Target, acyl-CoA-binding protein from Deinococcus: MTSDIQAAFVRAQQDAQTLSKKPSNDVMLRLYALYKQGSGGDAGTERPGGFDFVGAAKYDAWDALRGKSTEDAQREYIELVRSLQAGS

Starting antibody Fv, numbered sequentially along each chain: VH: EVQLVESGGGLIQPGGSLRLSCAASGLTVDFERMSWVRQAPGKGLEWVSVLGWGGFTNYAGSVKGRFTISRDNSKNTLYLQMNSLRAEDTAVYYCARMDLVLFRDVWGQGTTVTVSS VL: DIQMTQSPSSLSASVGDRVTITCRASQSIDDDLNWYQQKPGKAPKLLIYAASTLQSGVPSRFSGSGSGTDFTLTISSLQPEDFATYYCQQDGRLPSVTFGPGTKVDIK

Backbone model:
């Protein structure tokens, strides 16, 4: 929406990868899903093949956010990263 | 099936440049935390560089300023641009998705870089 | 940066032996420690993640323990296919990845 939210989203993406402690697996998966939804919207129709279990899990987490606006996903991503920074 | 295939290795003189490629199939490099890991002959594994989601990059101190990791999403390909090559850069270079979420790694078979006069 | 050390650098062992390899991080990485196996000419294979969790398909004779700075990989009864080099690797201190120097397990 505004350039301020987009700039904060980009900043949060970098901050997520410089956290002093790696978040739990569930939180990492949620960060990924919010990143995808906030970057490009709803998941496309191509789910990764059956041998890429990681890709499939990531796609399913992203697809669960279907219908969430890119701005809402960006705000949730930013809030999640901020909470992880505060809890470290 | 999920595959990473490295290419671009070869023999080069010190001071030269090479670009390594890592073509992905069955996964999308755009949304992965992708790494280059190298192994000199008879030596251990050395992490070289990472490209994370959102364009985050980091490098081992031994290559910082000389190597650049990047990707081309339209080709689903990861790159390592290697400049100012030295004899100690001689190694097999692996491309890897070392997943932090479900811990299912994908590694290529490696491409060999030899830096010799 | 986090430095990783391993001990021993190499060992010779017989089939059936119990083998223990240690890894030390220069600062706490909680349980964010992985173990890899590598055979000559092959890419590394993930054996254990989160210090103690076996990857799917890894035999139960492999086990991992530790947290903080000190970690152990144990092979309870060494098999012929276990002769390889073993690396620890930290992934708990973003933004970097660090491998240990490796431990070579040779047949006696």

All structures and binding effects here were computed, not measured, and would need confirming by experiment.

## Variant 1

Heavy-chain p.Asp99Asn and p.Val101Ile changed CDR-H3. Asp99 had touched target Val54 and salt-bridged Lys58, while Val101 had contacted Met28 and Leu29 and hydrogen-bonded through its backbone to Asn25. As a result of these edits, predicted affinity fell sharply, and the starting design remained the parent sequence. No reliable pose emerged. Neutralizing the partner of Lys58 was a plausible cause, though untested alone.

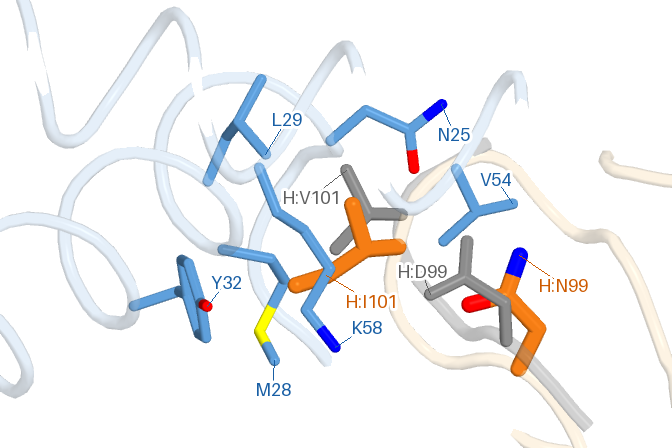
Heavy-chain p.Asp99Asn and p.Val101Ile, old side chains gray and new orange, with target residues including Met28, Leu29 and Lys58 in blue. The close-ups each come from a single predicted structure, whose polar contacts are dashed; the text counts only contacts that most of the models share.

## Variant 2

Heavy-chain p.Leu100Val and p.Val101Leu accompanied light-chain p.Pro95Ala. Leu100 had touched target Lys22 and Met28; Val101, Asn25, Met28 and Leu29; and Pro95, Thr18. Against the target, the combination was predicted to be favorable and became the parent sequence. Val100 made only glancing contact, Leu101 reached Met28, Leu29 and Lys58, and Ala95 formed a backbone hydrogen bond with Gln17. Alanine supplies the amide hydrogen that proline lacks, which may have contributed.

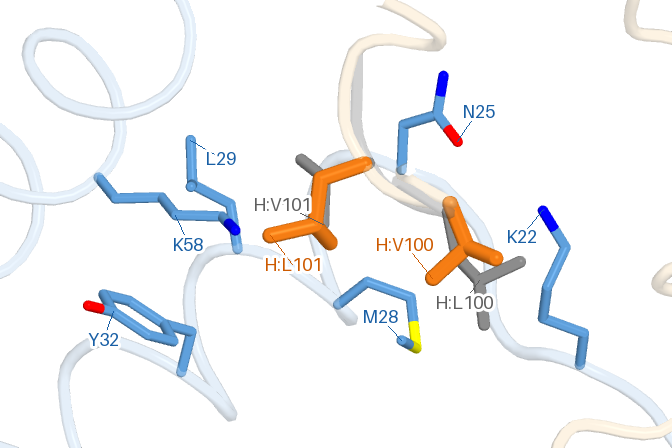
Heavy-chain p.Leu100Val and p.Val101Leu near target Lys22, Met28, Leu29 and Lys58.

## Variant 3

The edits were heavy-chain p.Phe31Ile, p.Leu101Tyr and p.Phe103Met. Phe31 had touched target Lys36, Leu101 had met Met28, Leu29 and Lys58, and Phe103 had grazed Lys22 and Asn25. The modelled outcome for engagement was a loss, and the parent sequence stood. Ile31 contacted Tyr32, Tyr101 lost Met28, and Met103 found no lasting partner. Poorer hydrophobic packing was possible, but no edit was isolated.

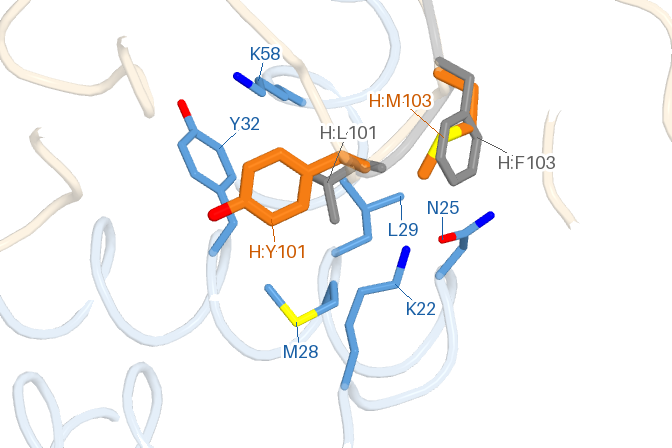
Heavy-chain p.Leu101Tyr and p.Phe103Met near target Asn25, Met28, Leu29 and Lys58.

## Variant 4

Heavy-chain p.Gly52Leu and p.Leu102Met accompanied light-chain p.Leu94Ile. Gly52 had brushed target Gln17; Leu102 had touched Val54 and Ala57; and Leu94, Gln17, Lys22 and Met28. Prediction placed the variant below the parent sequence, so it was dropped. Leu52 pressed against Gln17, Met102 kept only Val54, and Ile94 traded Gln17 for Pro23. Light-chain Ala95 lost its bond to Gln17, suggesting crowding there.

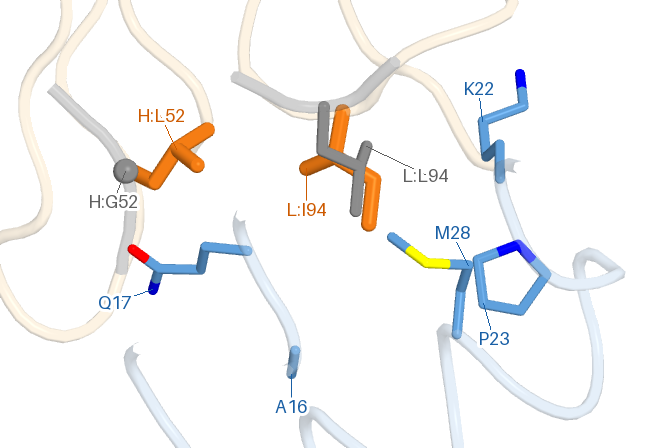
Light-chain p.Leu94Ile and heavy-chain p.Gly52Leu near target Gln17, Lys22, Pro23 and Met28.

## Variant 5

Heavy-chain p.Arg104Met accompanied light-chain p.Asp32Asn. Arg104 had touched target Val54, and Asp32 had salt-bridged Lys22. With these edits, predicted affinity rose sharply, and both entered the parent sequence. Met104 made no persistent contact, while Asn32 hydrogen-bonded to Lys22. The pose shifted: heavy-chain Arg33 bonded to target Gln17, Gly54 bonded to Gln13, and Val100 met Tyr32, although Glu32 lost its salt bridge to Lys58. The gain probably reflected this reseating and could not be assigned to either edit.

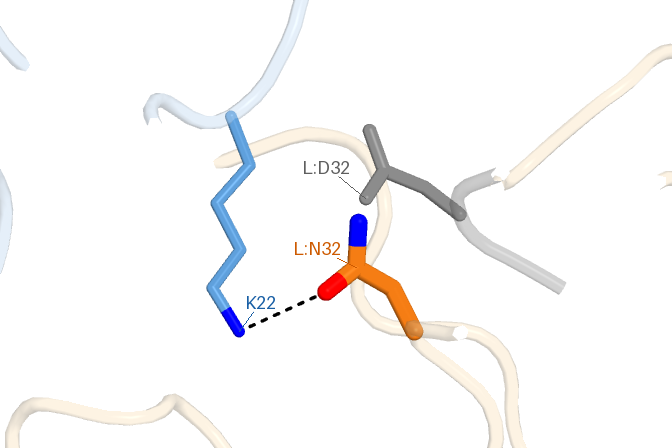
Light-chain p.Asp32Asn beside target Lys22.

## Variant 6

Light-chain p.Gly92Tyr replaced a CDR-L3 residue that shared a backbone hydrogen bond with target Lys22. The edit was computed to be favorable and joined the parent sequence. Tyr92 kept that bond and lay against Lys21, while CDR-H3 contacts rearranged. The ring likely helped by covering the lysine's aliphatic stem, which glycine could not do.

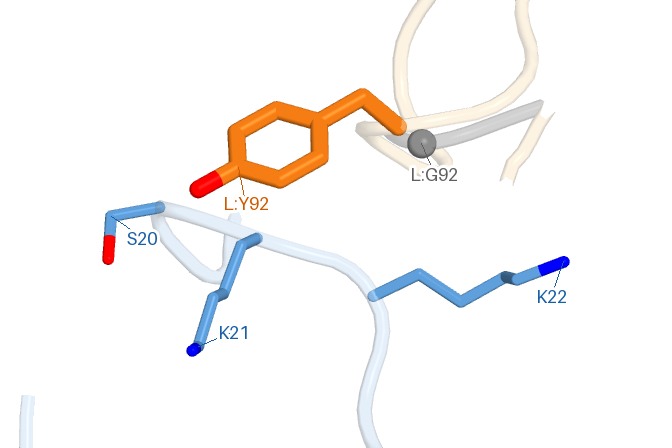
Light-chain p.Gly92Tyr with target Ser20, Lys21 and Lys22.

## Variant 7

Heavy-chain p.Leu101Gln replaced a side chain now resting against target Asn25, Leu29 and Val54. The predicted outcome was a large loss, and leucine stayed. Gln101 hydrogen-bonded to Asn25 and, through its backbone, to Lys22, but left Leu29 and Val54. Polar bonds apparently could not compensate for uncovering this hydrophobic patch.

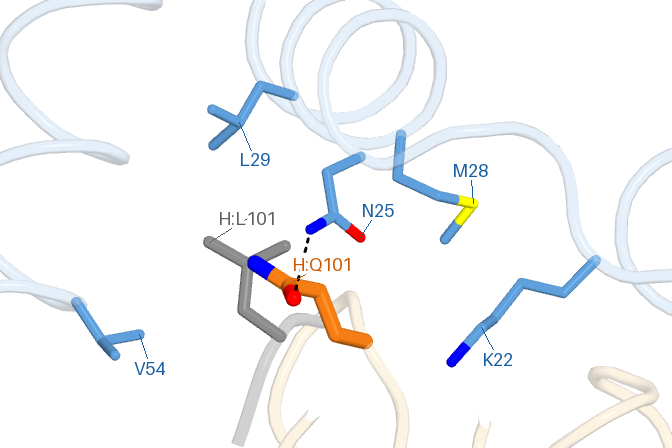
Heavy-chain p.Leu101Gln near target Lys22, Asn25, Leu29 and Val54.

## Variant 8

Heavy-chain p.Arg33Lys and p.Leu101Phe were combined. Arg33 had hydrogen-bonded to target Gln17, and Leu101 had touched Asn25, Leu29 and Val54. Modelling put the pair below the parent sequence, which was retained. Lys33 kept its bond, and Phe101 added Met28 and a backbone bond to Lys22. However, heavy-chain Trp53 lost Gln13 and its bond to Gln17, and Phe56 lost Gln14. Either edit may have loosened CDR-H2.

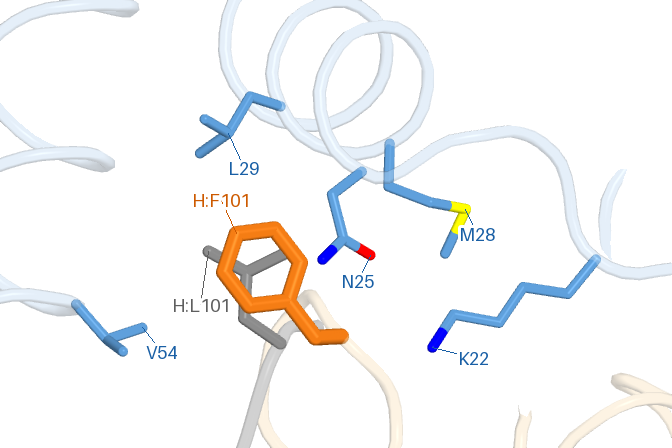
Heavy-chain p.Leu101Phe near target Asn25, Met28, Leu29 and Val54.

## Variant 9

Light-chain p.Tyr49Ser shortened a framework residue that touched target Val54. Following the edit, predicted affinity roughly held, and the parent sequence was kept. Ser49 had no stable contact, so the ring's contribution appeared dispensable.

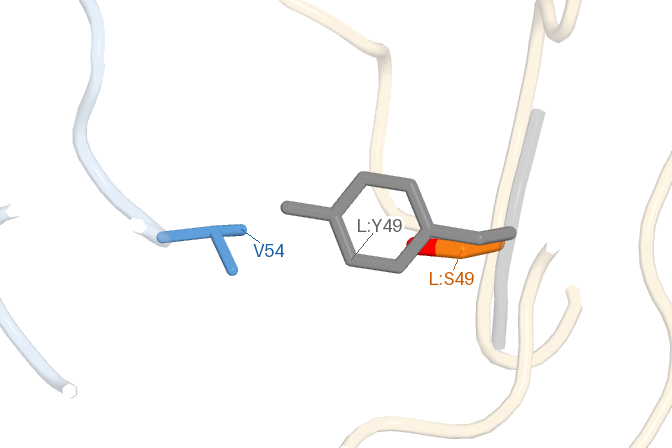
Light-chain p.Tyr49Ser and target Val54.

## Variant 10

Heavy-chain p.Leu101Ile accompanied light-chain p.Asp91Glu. Leu101 had contacted target Asn25, Leu29 and Val54, and Asp91 had salt-bridged Lys22. The pair had essentially no predicted effect and was not adopted. Ile101 kept Asn25 and Val54, Glu91 kept the salt bridge, and light-chain Tyr49 lost Val54. Conserving aliphatic character and charge seemed sufficient, which also made p.Asp99Asn the likelier culprit in variant 1.

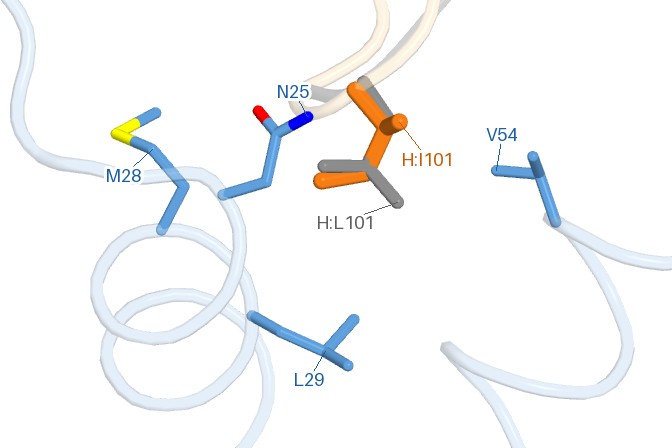
Heavy-chain p.Leu101Ile near target Asn25, Leu29 and Val54.

## Variant 11

Heavy-chain p.Phe31Trp enlarged a CDR-H1 ring that lay against target Tyr35. The computed outcome for engagement was little change, and phenylalanine stayed. Trp31 touched Lys36 instead, apparently an even exchange.

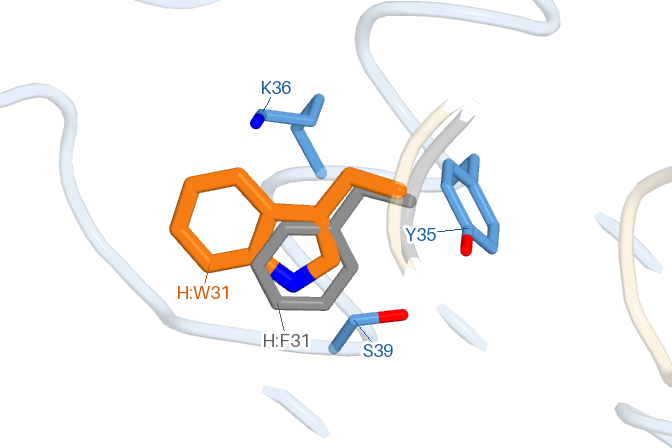
Heavy-chain p.Phe31Trp near target Tyr35, Lys36 and Ser39.

## Variant 12

Heavy-chain p.Asp30Ser and p.Phe56His were combined. The Asp30 backbone had bonded to target Tyr35, and Phe56 had covered Gln14, Gln17 and Thr18. Prediction placed the pair far below the parent sequence, and it was discarded. Ser30 kept the bond, but His56 lost Gln14 and heavy-chain Trp53 lost its hold on Gln17. The smaller, more polar ring may have supported CDR-H2 poorly, although it was not tested alone.

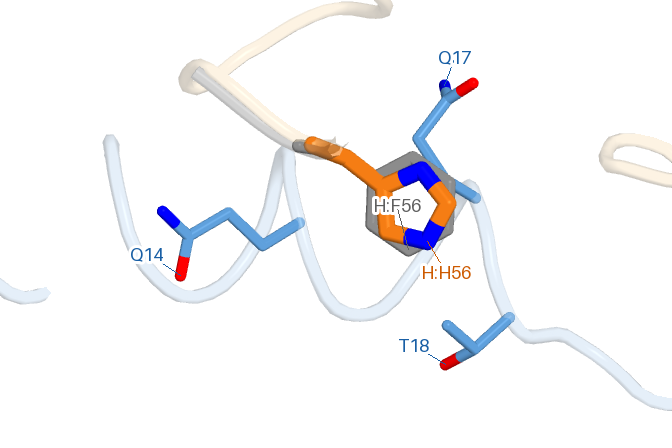
Heavy-chain p.Phe56His with target Gln14, Gln17 and Thr18.

## Variant 13

Heavy-chain p.Leu101Tyr accompanied light-chain p.Asp30Glu. Leu101 had touched target Asn25, Leu29 and Val54, while Asp30 had only skimmed Lys21. As a result of the pair, predicted affinity decreased, leaving the parent sequence unchanged. Tyr101 kept those contacts and added a backbone bond to Lys22, and Glu30 salt-bridged Lys21. Heavy-chain Leu102 moved from Val54 to Lys22, hinting that the bulkier ring displaced the loop.

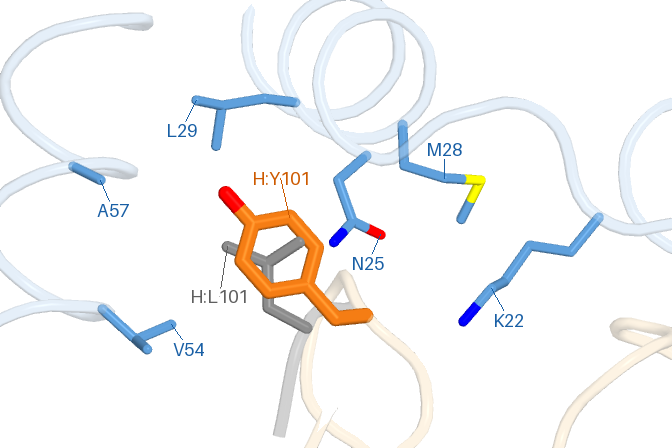
Heavy-chain p.Leu101Tyr near target Lys22, Asn25, Leu29 and Val54.

## Variant 14

Heavy-chain p.Gly54Thr altered a CDR-H2 residue whose backbone bonded to target Gln13 and Gln14. The edit was predicted to be strongly unfavorable and was not kept. Thr54 touched Gln13 and Tyr35 without those bonds, and the pose shifted, breaking the bonds from heavy-chain Asp30 to Tyr35 and Trp53 to Gln17. A branched side chain probably prevented the close approach that glycine allowed.

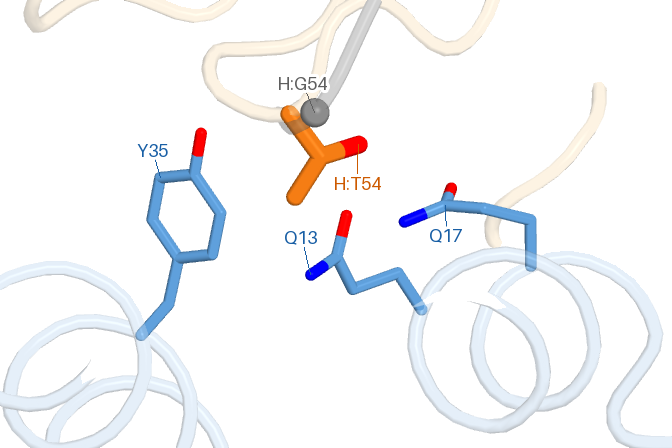
Heavy-chain p.Gly54Thr near target Gln13, Gln17 and Tyr35, with the old binder overlaid on the new pose.

## Variant 15

Light-chain p.Tyr49Val replaced the framework ring touching target Val54. The modelled outcome was a loss, and tyrosine stayed. Val49 made no lasting contact, but neither had the tolerated serine, so contacts did not explain the difference.

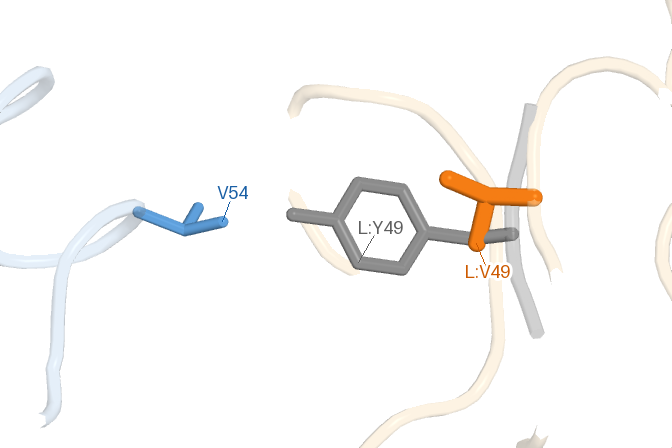
Light-chain p.Tyr49Val and target Val54.

## Final design and target preferences

Variant 6 was best overall, with a confidently modelled interface and predicted binding far better than the start. It carried heavy-chain p.Leu100Val, p.Val101Leu and p.Arg104Met, and light-chain p.Asp32Asn, p.Gly92Tyr and p.Pro95Ala.

Final sequence: VH: EVQLVESGGGLIQPGGSLRLSCAASGLTVDFERMSWVRQAPGKGLEWVSVLGWGGFTNYAGSVKGRFTISRDNSKNTLYLQMNSLRAEDTAVYYCARMDVLLFMDVWGQGTTVTVSS VL: DIQMTQSPSSLSASVGDRVTITCRASQSIDDNLNWYQQKPGKAPKLLIYAASTLQSGVPSRFSGSGSGTDFTLTISSLQPEDFATYYCQQDYRLASVTFGPGTKVDIK

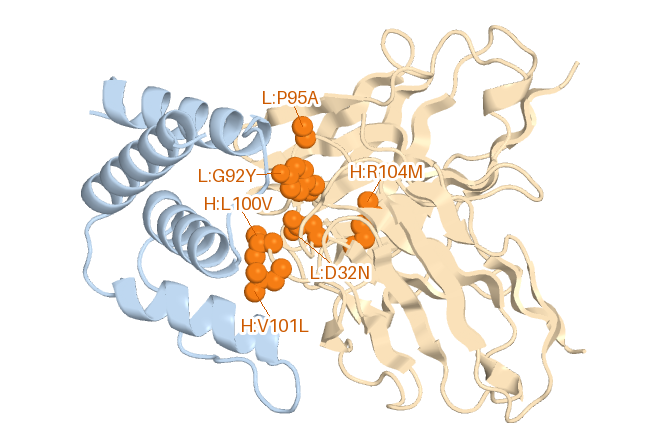
The final complex, target pale blue and binder pale orange, with side chains differing from the start as orange spheres.

Over target Met28, Leu29, Tyr32 and Val54, the predictions favored aliphatic side chains at heavy-chain 100 to 102, with leucine or isoleucine at 101 and Asp99 alongside to pair with target Lys58. Around target Gln13, Gln14, Gln17 and Thr18, they favored keeping heavy-chain Trp53 and Phe56 as aromatic cover, Gly54 for close backbone bonding, and Arg33 and light-chain Ala95 as hydrogen-bond partners. Heavy-chain 31 accepted phenylalanine or tryptophan. At the target's Ser20 to Lys22 loop, the favored light-chain arrangement was an acid at 91, tyrosine at 92 and neutral Asn32, the last adopted together with heavy-chain Met104.

The clearest edits to avoid were glutamine at heavy-chain 101, threonine at heavy-chain 54 and valine at light-chain 49. Aromatics at heavy-chain 101, Asn99 and His56 were also suspect, though seen only in combinations. Added hydrogen bonds or salt bridges did not ensure better predicted binding when nearby packing was disturbed.